The target is ChrR, an anti-sigma factor from Mesorhizobium, and the sequence here may cover only one domain of it. The site is a surface of strands and adjoining loops, approached by a nanobody of 118 residues. The effects described come from computed structures and computed outcomes, not measurements, and may not hold for real binding.

Target sequence: MWKGQVVTTQALTNRLERGSRFIDLNSVEWTQAEPGVYMKAIYKDEASGESTILMKLDPGTRSAMHSHDQLEEVLVLEGSFSDRDNTYTAGQYCIRAVGAEHETFSEHGGIVLLIYRK

Starting nanobody: EVQLQESGGGLVQAGGSLRLSCAASGSISSSDRIGWYRQAPGKQREVVAVIRPDGSTAYVDSVKGRFTISRDNAKNTVYLQMNSLKPEDTAVYYCNVLDYWTGEPGEWGKGTLVTVSS

Folding the sequences together gives this model.
């Protein structure tokens, strides 16, 4: 925990123009987005469309993600995730170009940090 | 703001079918998902099915092969076709719009009661 700062559980809903925002993600509740798919919002800027999200998949879950008009960055925090070509485990990172289509599968479940950029 | 109204619930014998409707008033974002949810007596509300903007779908395992979510854009309506109904499908059914990025639902309606007798 950073000294001298109030740690919050609320997502940043606009691009941060000044200062720092400190968020305790362990205290943020998961929201179920789809069967076996859970998310925590961290950052979203409506004007640019940029966002940062934690995503959790239950064991045996497929996330039939379609292509985005944004660059996608993925850090695996826990467990493992597979696409057509690769399996990624904790500490590994994937960057996906705009328009890359894929399905993501997690046989044993996992948690990823997702970052969407323009 | 979009408002959603559920209809089509009722009493049906096990093995029977029902079709639920979710009529929207107002605009649904082209990026948002629409989900069907249910809440059985004494249980938490759970997601049943989701339809994404591209028409792809996801289902909780207990309804796969029996339930079909679909959309009629001309009528601004989402359907849940429920076949081979079981007593454990008894619940109040709700529809909602899901934020594309966070999976957070909008305001809940009154729902429509489905009762499946044995």
């Amino acid at each position: 925990m950073w000294k001298g700062q109030v740690v919050t559980t609320q997502a940043l809903t606009n691009r941060l123009e000044r200062g720092s925002r400190f968020i305790d993600l362990n205290s943020v509740e998961w929201t179920q987005a789809e069967p076996g798919v859970y998310m925590k919002a961290i950052y979203k800027d409506e004007a640019s469309g940029e966002s940062t999200i934690l995503m959790k998949l239950d064991p045996g879950t497929r996330s039939a993600m379609h292509s985005h008009d944004q660059l996608e960055e993925v850090l695996v925090l826990e467990g493992s995730f597979s696409d057509r070509d690769n399996t990624y485990t904790a500490g590994q990172y994937c960057i996906r170009a705009v328009g890359a289509e894929h399905e993501t599968f997690s046989e044993h479940g996992g948690i990823v940090l997702l970052i969407y950029r323009k | 703001e979009v408002q959603l109204q559920e209809s089509g619930g009722g009493l049906v014998q096990a093995g029977g079918s029902l079709r639920l409707s979710c009529a929207a008033s107002g605009s649904i974002s082209s990026s948002d998902r629409i989900g069907w949810y249910r809440q059985a007596p004494g249980k938490q509300r759970e997601v049943v099915a989701v339809i994404r903007p591209d028409g792809s779908t996801a289902y909780v395992d207990s309804v796969k092969g029996r339930f079909t979510i679909s959309r009629d854009n001309a009528k601004n309506t989402v359907y849940l076709q429920m076949n081979s109904l079981k007593p454990e499908d008894t619940a109040v059914y709700y529809c909602n719009v899901l934020d594309y990025w966070t999976g957070e639902p909008g305001e809940w309606g009154k729902g429509t009661l489905v009762t499946v007798s044995s």

Numbering runs sequentially along each chain and follows no antibody scheme. In the starting design, which is the first running best, the binder's Arg33 in CDR1 and Arg52 in CDR2 form salt bridges with the target's Glu34, while framework Val47 rests on the target's Gln32 and Pro35. From CDR3, Asp99, Tyr100, Trp101 and Thr102 meet the target's Lys44, His66, Tyr116 and Ala41 respectively.

The binder bearing p.Val50His is predicted to stick to the target less well than the running best. Val50, in CDR2, lies against the target's Glu34, and with histidine there the complex cannot be placed reliably. A larger, polar ring may fit poorly in the space valine fills.

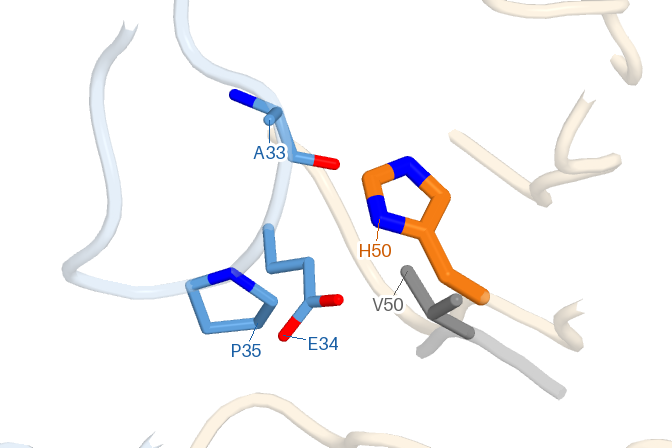
The p.Val50His change beside the target's Ala33, Glu34 and Pro35, with the old side chain in gray, the new one in orange and target residues in blue. These views use one predicted model apiece and draw its polar contacts as dashes; some don't hold up in repeat predictions, and the text doesn't count them.

By prediction, p.Ser56Ala seems to hurt binding. This CDR2 serine only grazes the target's Ala64, yet the alanine mutant has no dependable binding position. So faint a contact does not explain the loss.

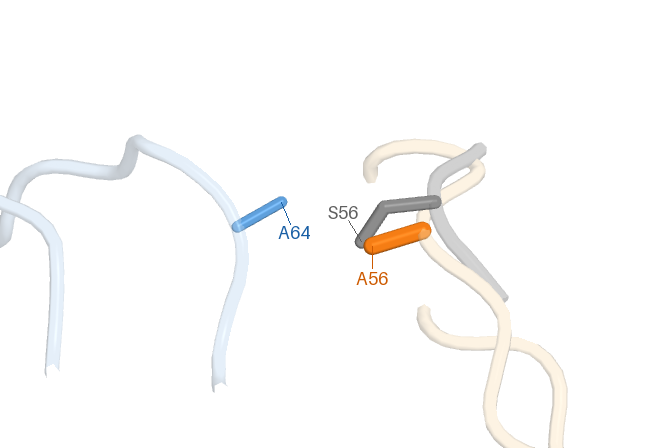
The p.Ser56Ala change near the target's Ala64.

If p.Arg52Leu is introduced, the predicted verdict for binding is impairment. Arg52 reaches from CDR2 to pair with the target's Glu34 and lean on its Ala64. Leucine is shorter and uncharged, and the mutant's placement becomes uncertain, plausibly because that salt bridge helps locate the binder.

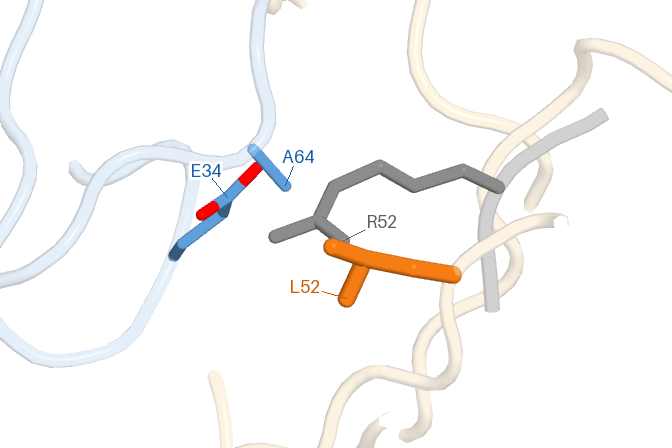
The p.Arg52Leu change with the target's Glu34 and Ala64.

Judged against the running best, p.Val50Pro confers diminished binding in the model. No trustworthy arrangement replaces valine's contact with the target's Glu34. Proline is close to valine in size but constrains the backbone and lacks its amide hydrogen, so the position probably needs more than a small side chain.

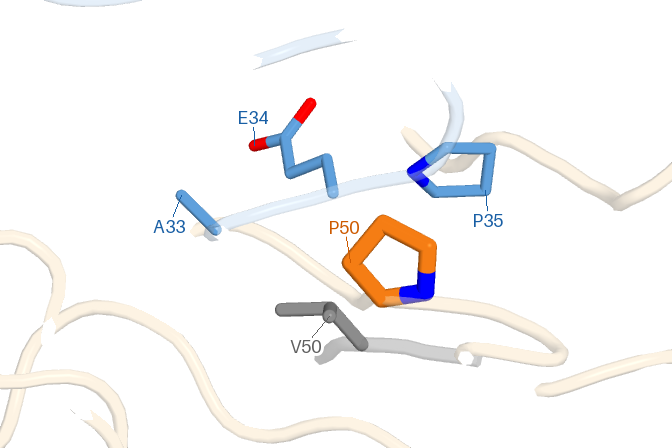
The p.Val50Pro change beside the target's Ala33, Glu34 and Pro35.

Grafting p.Trp101Ile onto the running best improves its predicted grip on the target. The CDR3 tryptophan spans the target's Lys44, Gln70 and Tyr116. Isoleucine keeps only Tyr116, but the binder's neighboring Thr102 now settles against Lys44. A smaller hydrophobic side chain may let the loop seat more comfortably. This mutant becomes the running best.

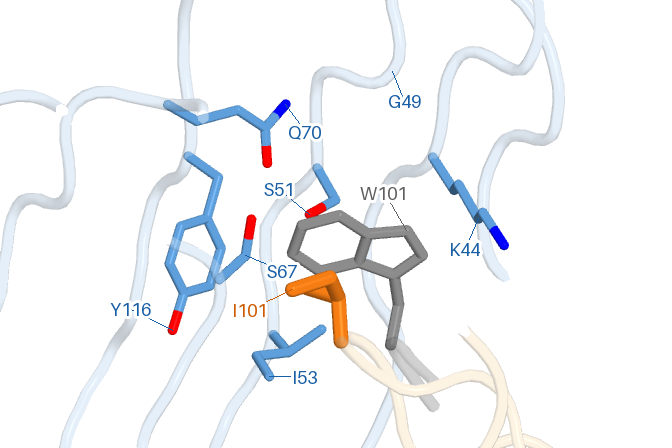
The p.Trp101Ile change among the target's Lys44, Ser51, Ile53, Gln70 and Tyr116.

The binder bearing p.Val50Phe is expected to stick far less well than the running best. Once more, giving up the valine next to the target's Glu34 leaves the docking unresolved. Phenylalanine is hydrophobic but much bulkier. Taken with histidine and proline, it suggests that valine's compact, branched shape is what suits this spot.

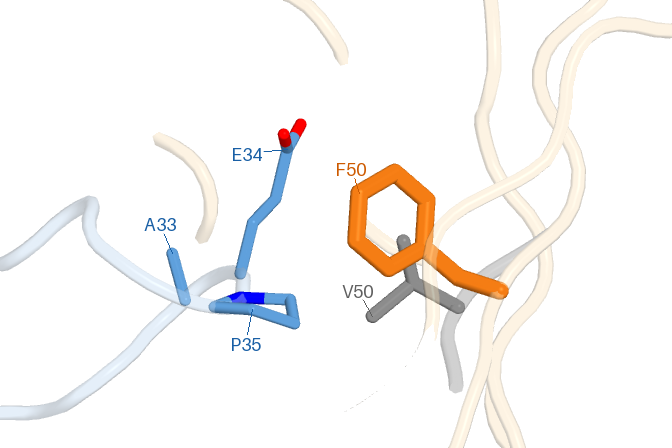
The p.Val50Phe change beside the target's Ala33, Glu34 and Pro35.

In the model, p.Thr102Leu appears to harm binding. Thr102, in CDR3, now nestles against the target's Lys44 and Ile53, whereas the leucine mutant finds no convincing position. Leucine is longer, has no hydroxyl and branches farther from the backbone, and any of these could upset the fit.

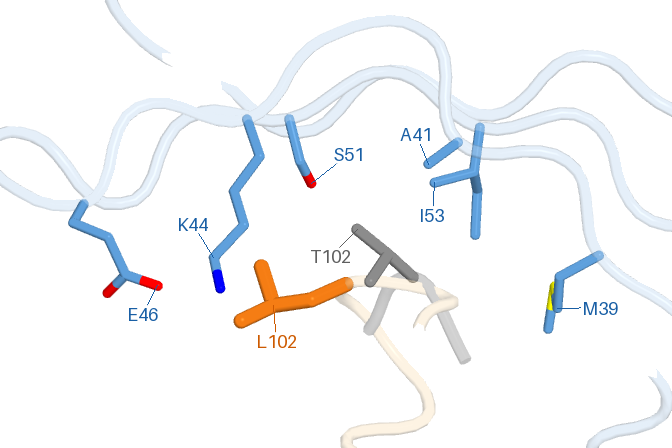
The p.Thr102Leu change facing the target's Ala41, Lys44, Ser51 and Ile53.

With p.Ile101Pro introduced, the computed verdict for binding is essentially no change. Proline rests on the target's Tyr116 as isoleucine does, and the binder's Tyr100 gains a hydrogen bond to the backbone of the target's His66. Either compact nonpolar residue apparently serves here, and the running best keeps Ile101.

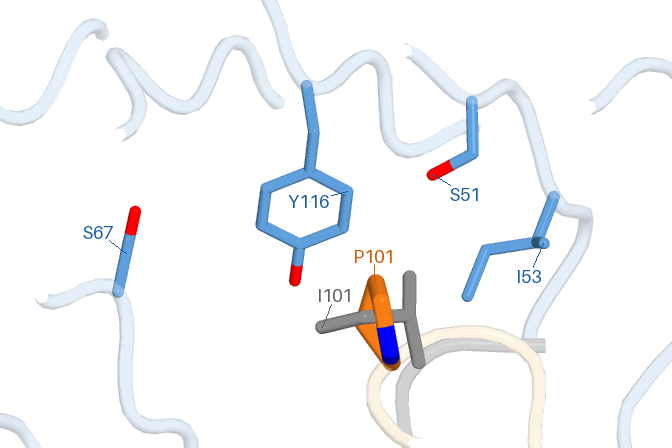
The p.Ile101Pro change with the target's Ser51, Ile53, Ser67 and Tyr116.

Compared with the running best, p.Arg33His confers improved predicted binding. The CDR1 arginine forms a salt bridge with the target's Glu34, which histidine merely brushes, and the binder shifts. Its Tyr100 comes to lie on the target's Met39, the backbone of its Ile101 hydrogen-bonds to the target's Ser51, and its Glu104 takes over from Asp99 as the salt-bridge partner of the target's Lys44. The binder's Thr102 also leaves the target's Ile53. The gain probably comes from this reseating of CDR3 more than from any contact histidine makes. His33 is carried forward alongside Ile101.

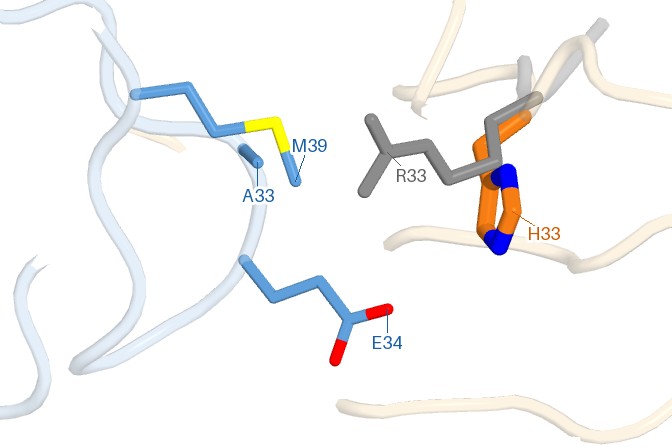
The p.Arg33His change near the target's Ala33, Glu34 and Met39.

Grafting p.Tyr100Asp onto the running best greatly loosens its modelled grip. The CDR3 tyrosine covers the target's Ala33, Glu34 and Met39 and hydrogen-bonds to Glu34, while aspartate holds no lasting contact. The binder moves, gaining some packing around the target's Glu34 and Pro35, but its Ile101 loses the target's Ser51 and Tyr116, and its framework Tyr37 loses a hydrogen bond to the backbone of the target's Gln32. A short acid likely cannot cover this patch and may be repelled by Glu34.

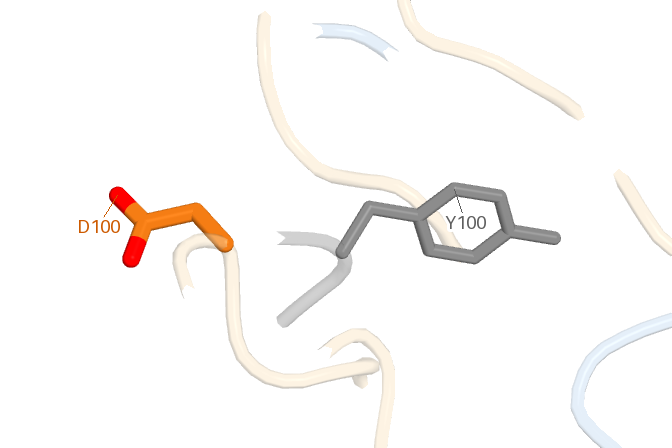
The p.Tyr100Asp change, with the previous binder laid onto the new pose and no target residue close enough to draw.

The binder bearing p.Glu104Arg is predicted to hold the target far more weakly than the running best. Glu104, in CDR3, lies along the target's Lys44 and pairs with its charge. Arginine only skims the target's Thr13, and the bond from the binder's Tyr37 to the target's Gln32 backbone disappears. Turning an attraction into a repulsion is the likely cause.

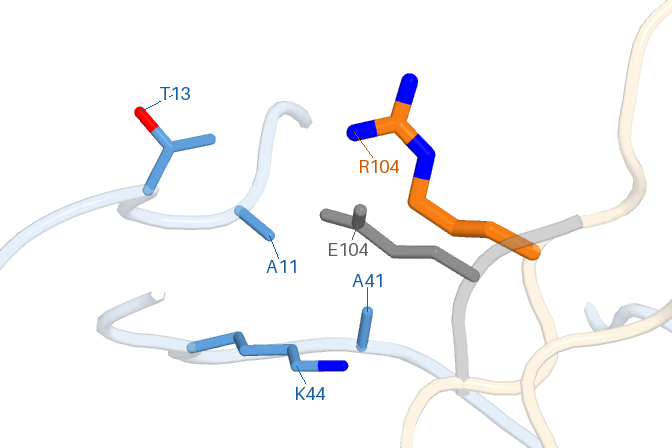
The p.Glu104Arg change with the target's Ala11, Thr13, Ala41 and Lys44.

The p.Tyr100Phe change seems not to matter for predicted binding. Phenylalanine gives up the hydrogen bond to the target's Glu34, but still covers its Ala33, Glu34 and Met39 and adds its Val37. The ring therefore looks more important than the hydroxyl. Tyr100 stays in the running best.

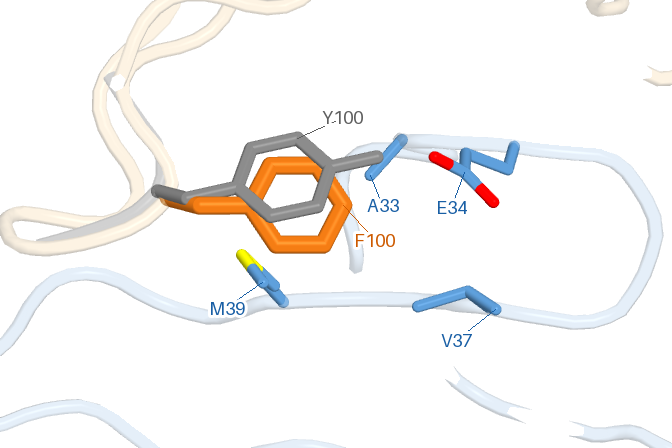
The p.Tyr100Phe change against the target's Ala33, Glu34, Val37 and Met39.

If p.Leu98Met is introduced, the expected verdict for binding is improvement. Leucine at this CDR3 position rests only on the target's Ala33, whereas methionine also reaches its Thr31 and Met39. The longer, flexible chain seems to extend the nonpolar contact next to the binder's Tyr100. Met98 joins His33 and Ile101 in the running best.

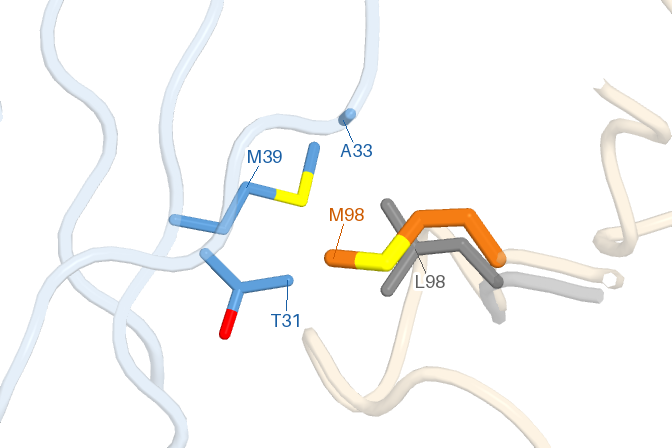
The p.Leu98Met change with the target's Thr31, Ala33 and Met39.

Set against the running best, p.Ala58Arg confers no real change in computed binding. The CDR2 alanine scarcely reaches the target's Glu34 and Pro35. Arginine forms a salt bridge with Glu34, packs against Pro35 and hydrogen-bonds to the target's backbone at Pro35 and Arg62. The cost of immobilizing a long, well-hydrated side chain may cancel these gains, and the change is not kept.

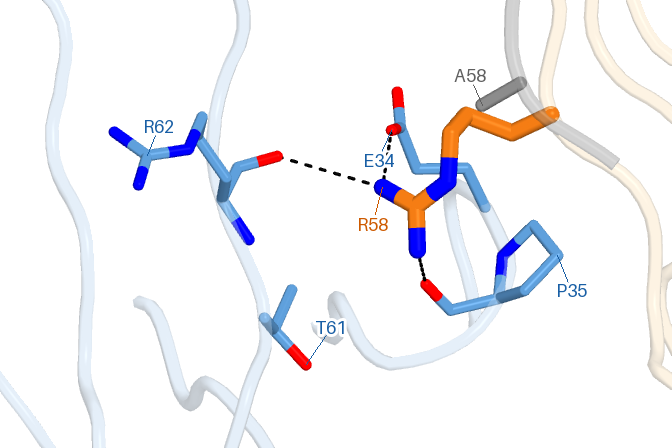
The p.Ala58Arg change with the target's Glu34, Pro35, Thr61 and Arg62.

Grafting p.Thr102Asn onto the running best sharply weakens its predicted grip. Asparagine touches the target's Lys44 as threonine does, but the binder's Glu104 no longer packs against that lysine. This small difference hardly accounts for so large a loss. Since leucine also fares poorly, threonine's short, branched shape or its hydroxyl may help organize the loop.

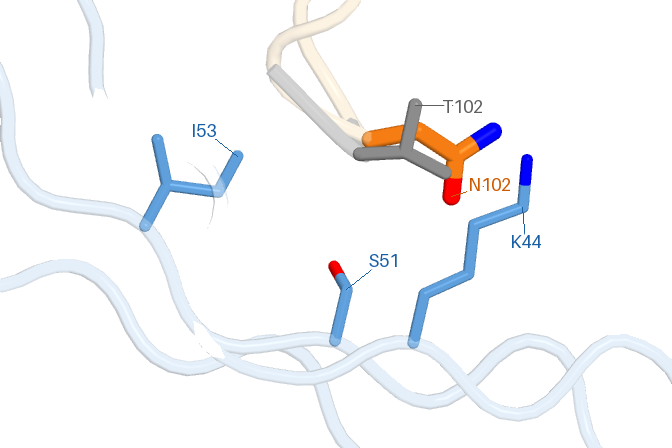
The p.Thr102Asn change with the target's Lys44, Ser51 and Ile53.

The binder bearing p.Tyr59Ser is predicted to stick about as well as the running best. Both residues make only glancing contact from CDR2 with the target's Pro35, on which the binder's Val60 now rests. The ring seems to add little at this edge of the interface, and the running best is unchanged.

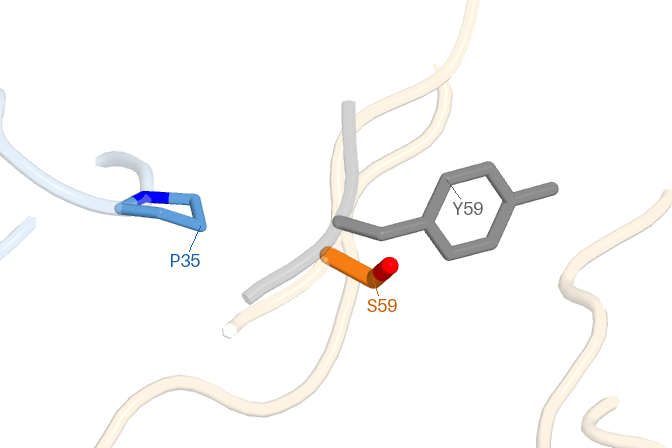
The p.Tyr59Ser change near the target's Pro35.

By prediction, p.Tyr100Gly seems to hurt binding badly. The ring over the target's Ala33, Glu34 and Met39 is gone, and glycine makes only faint contact with the target's Ala64, Met65 and His66 as the binder shifts. The binder's Met98 loses the target's Thr31 and Met39, and its Ile101 loses the bond to the target's Ser51. New contacts, including a restored salt bridge from the binder's Asp99 to the target's Lys44, do not compensate. As with aspartate, removing the ring appears to unseat CDR3.

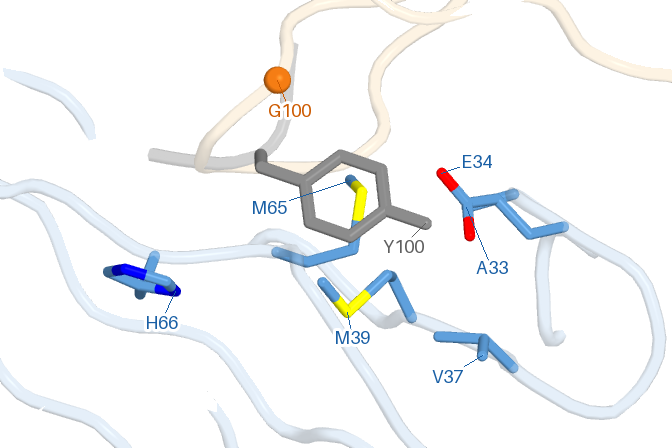
The p.Tyr100Gly change with the target's Ala33, Glu34, Val37, Met39, Met65 and His66.

With p.Ser56Lys introduced, the modelled verdict for binding is severe impairment. Ser56 has no persistent target contact in the running best, yet the lysine mutant cannot be docked with confidence. The contacts offer no explanation. Because alanine is also unfavorable, serine may help maintain the shape of CDR2.

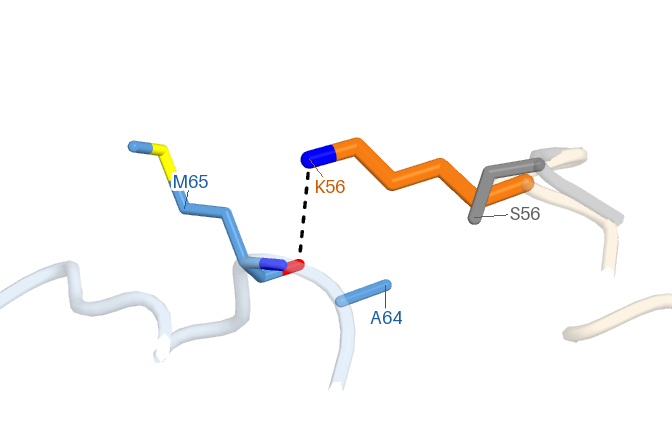
The p.Ser56Lys change near the target's Ala64 and Met65.

The best design overall is p.Arg33His+p.Leu98Met+p.Trp101Ile. It is predicted to bind far better than the start, with moderate confidence in its modelled interface.

Final nanobody: EVQLQESGGGLVQAGGSLRLSCAASGSISSSDHIGWYRQAPGKQREVVAVIRPDGSTAYVDSVKGRFTISRDNAKNTVYLQMNSLKPEDTAVYYCNVMDYITGEPGEWGKGTLVTVSS

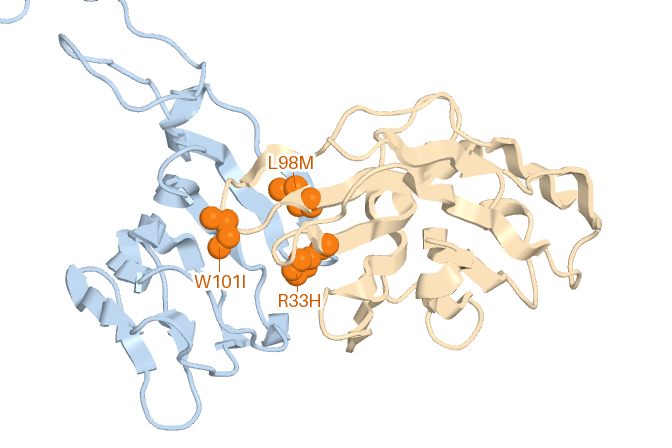
The whole final complex, with the target in pale blue, the binder in pale orange and the side chains that differ from the start as orange spheres.

The predictions favor a binder whose CDR3 covers the target's Thr31, Ala33 and Met39, using a flexible methionine at position 98 and an aromatic ring, tyrosine or phenylalanine, at 100. Position 101 suits a compact nonpolar residue against the target's Tyr116, and in the final design Ile101 also meets the target's His68 and Gln70 and bonds through its backbone to Ser51. The target's Lys44 is best served by threonine at binder position 102 and an acid at 104. Around the target's Glu34, the favored binder residues are Val50 and Arg52, with histidine preferred to arginine at 33. Framework Val47 also holds the target's Gln32 to Pro35 stretch, though no change tests it.

The same predictions argue against losing the ring at binder position 100, placing a positive charge at 104, restoring tryptophan at 101 or removing the charge at 52. They also discourage replacing Val50, Thr102 or Ser56, although that serine makes no steady contact. Positions 58 and 59 tolerate the changes tried, but neither brings a predicted gain, even when a salt bridge is added.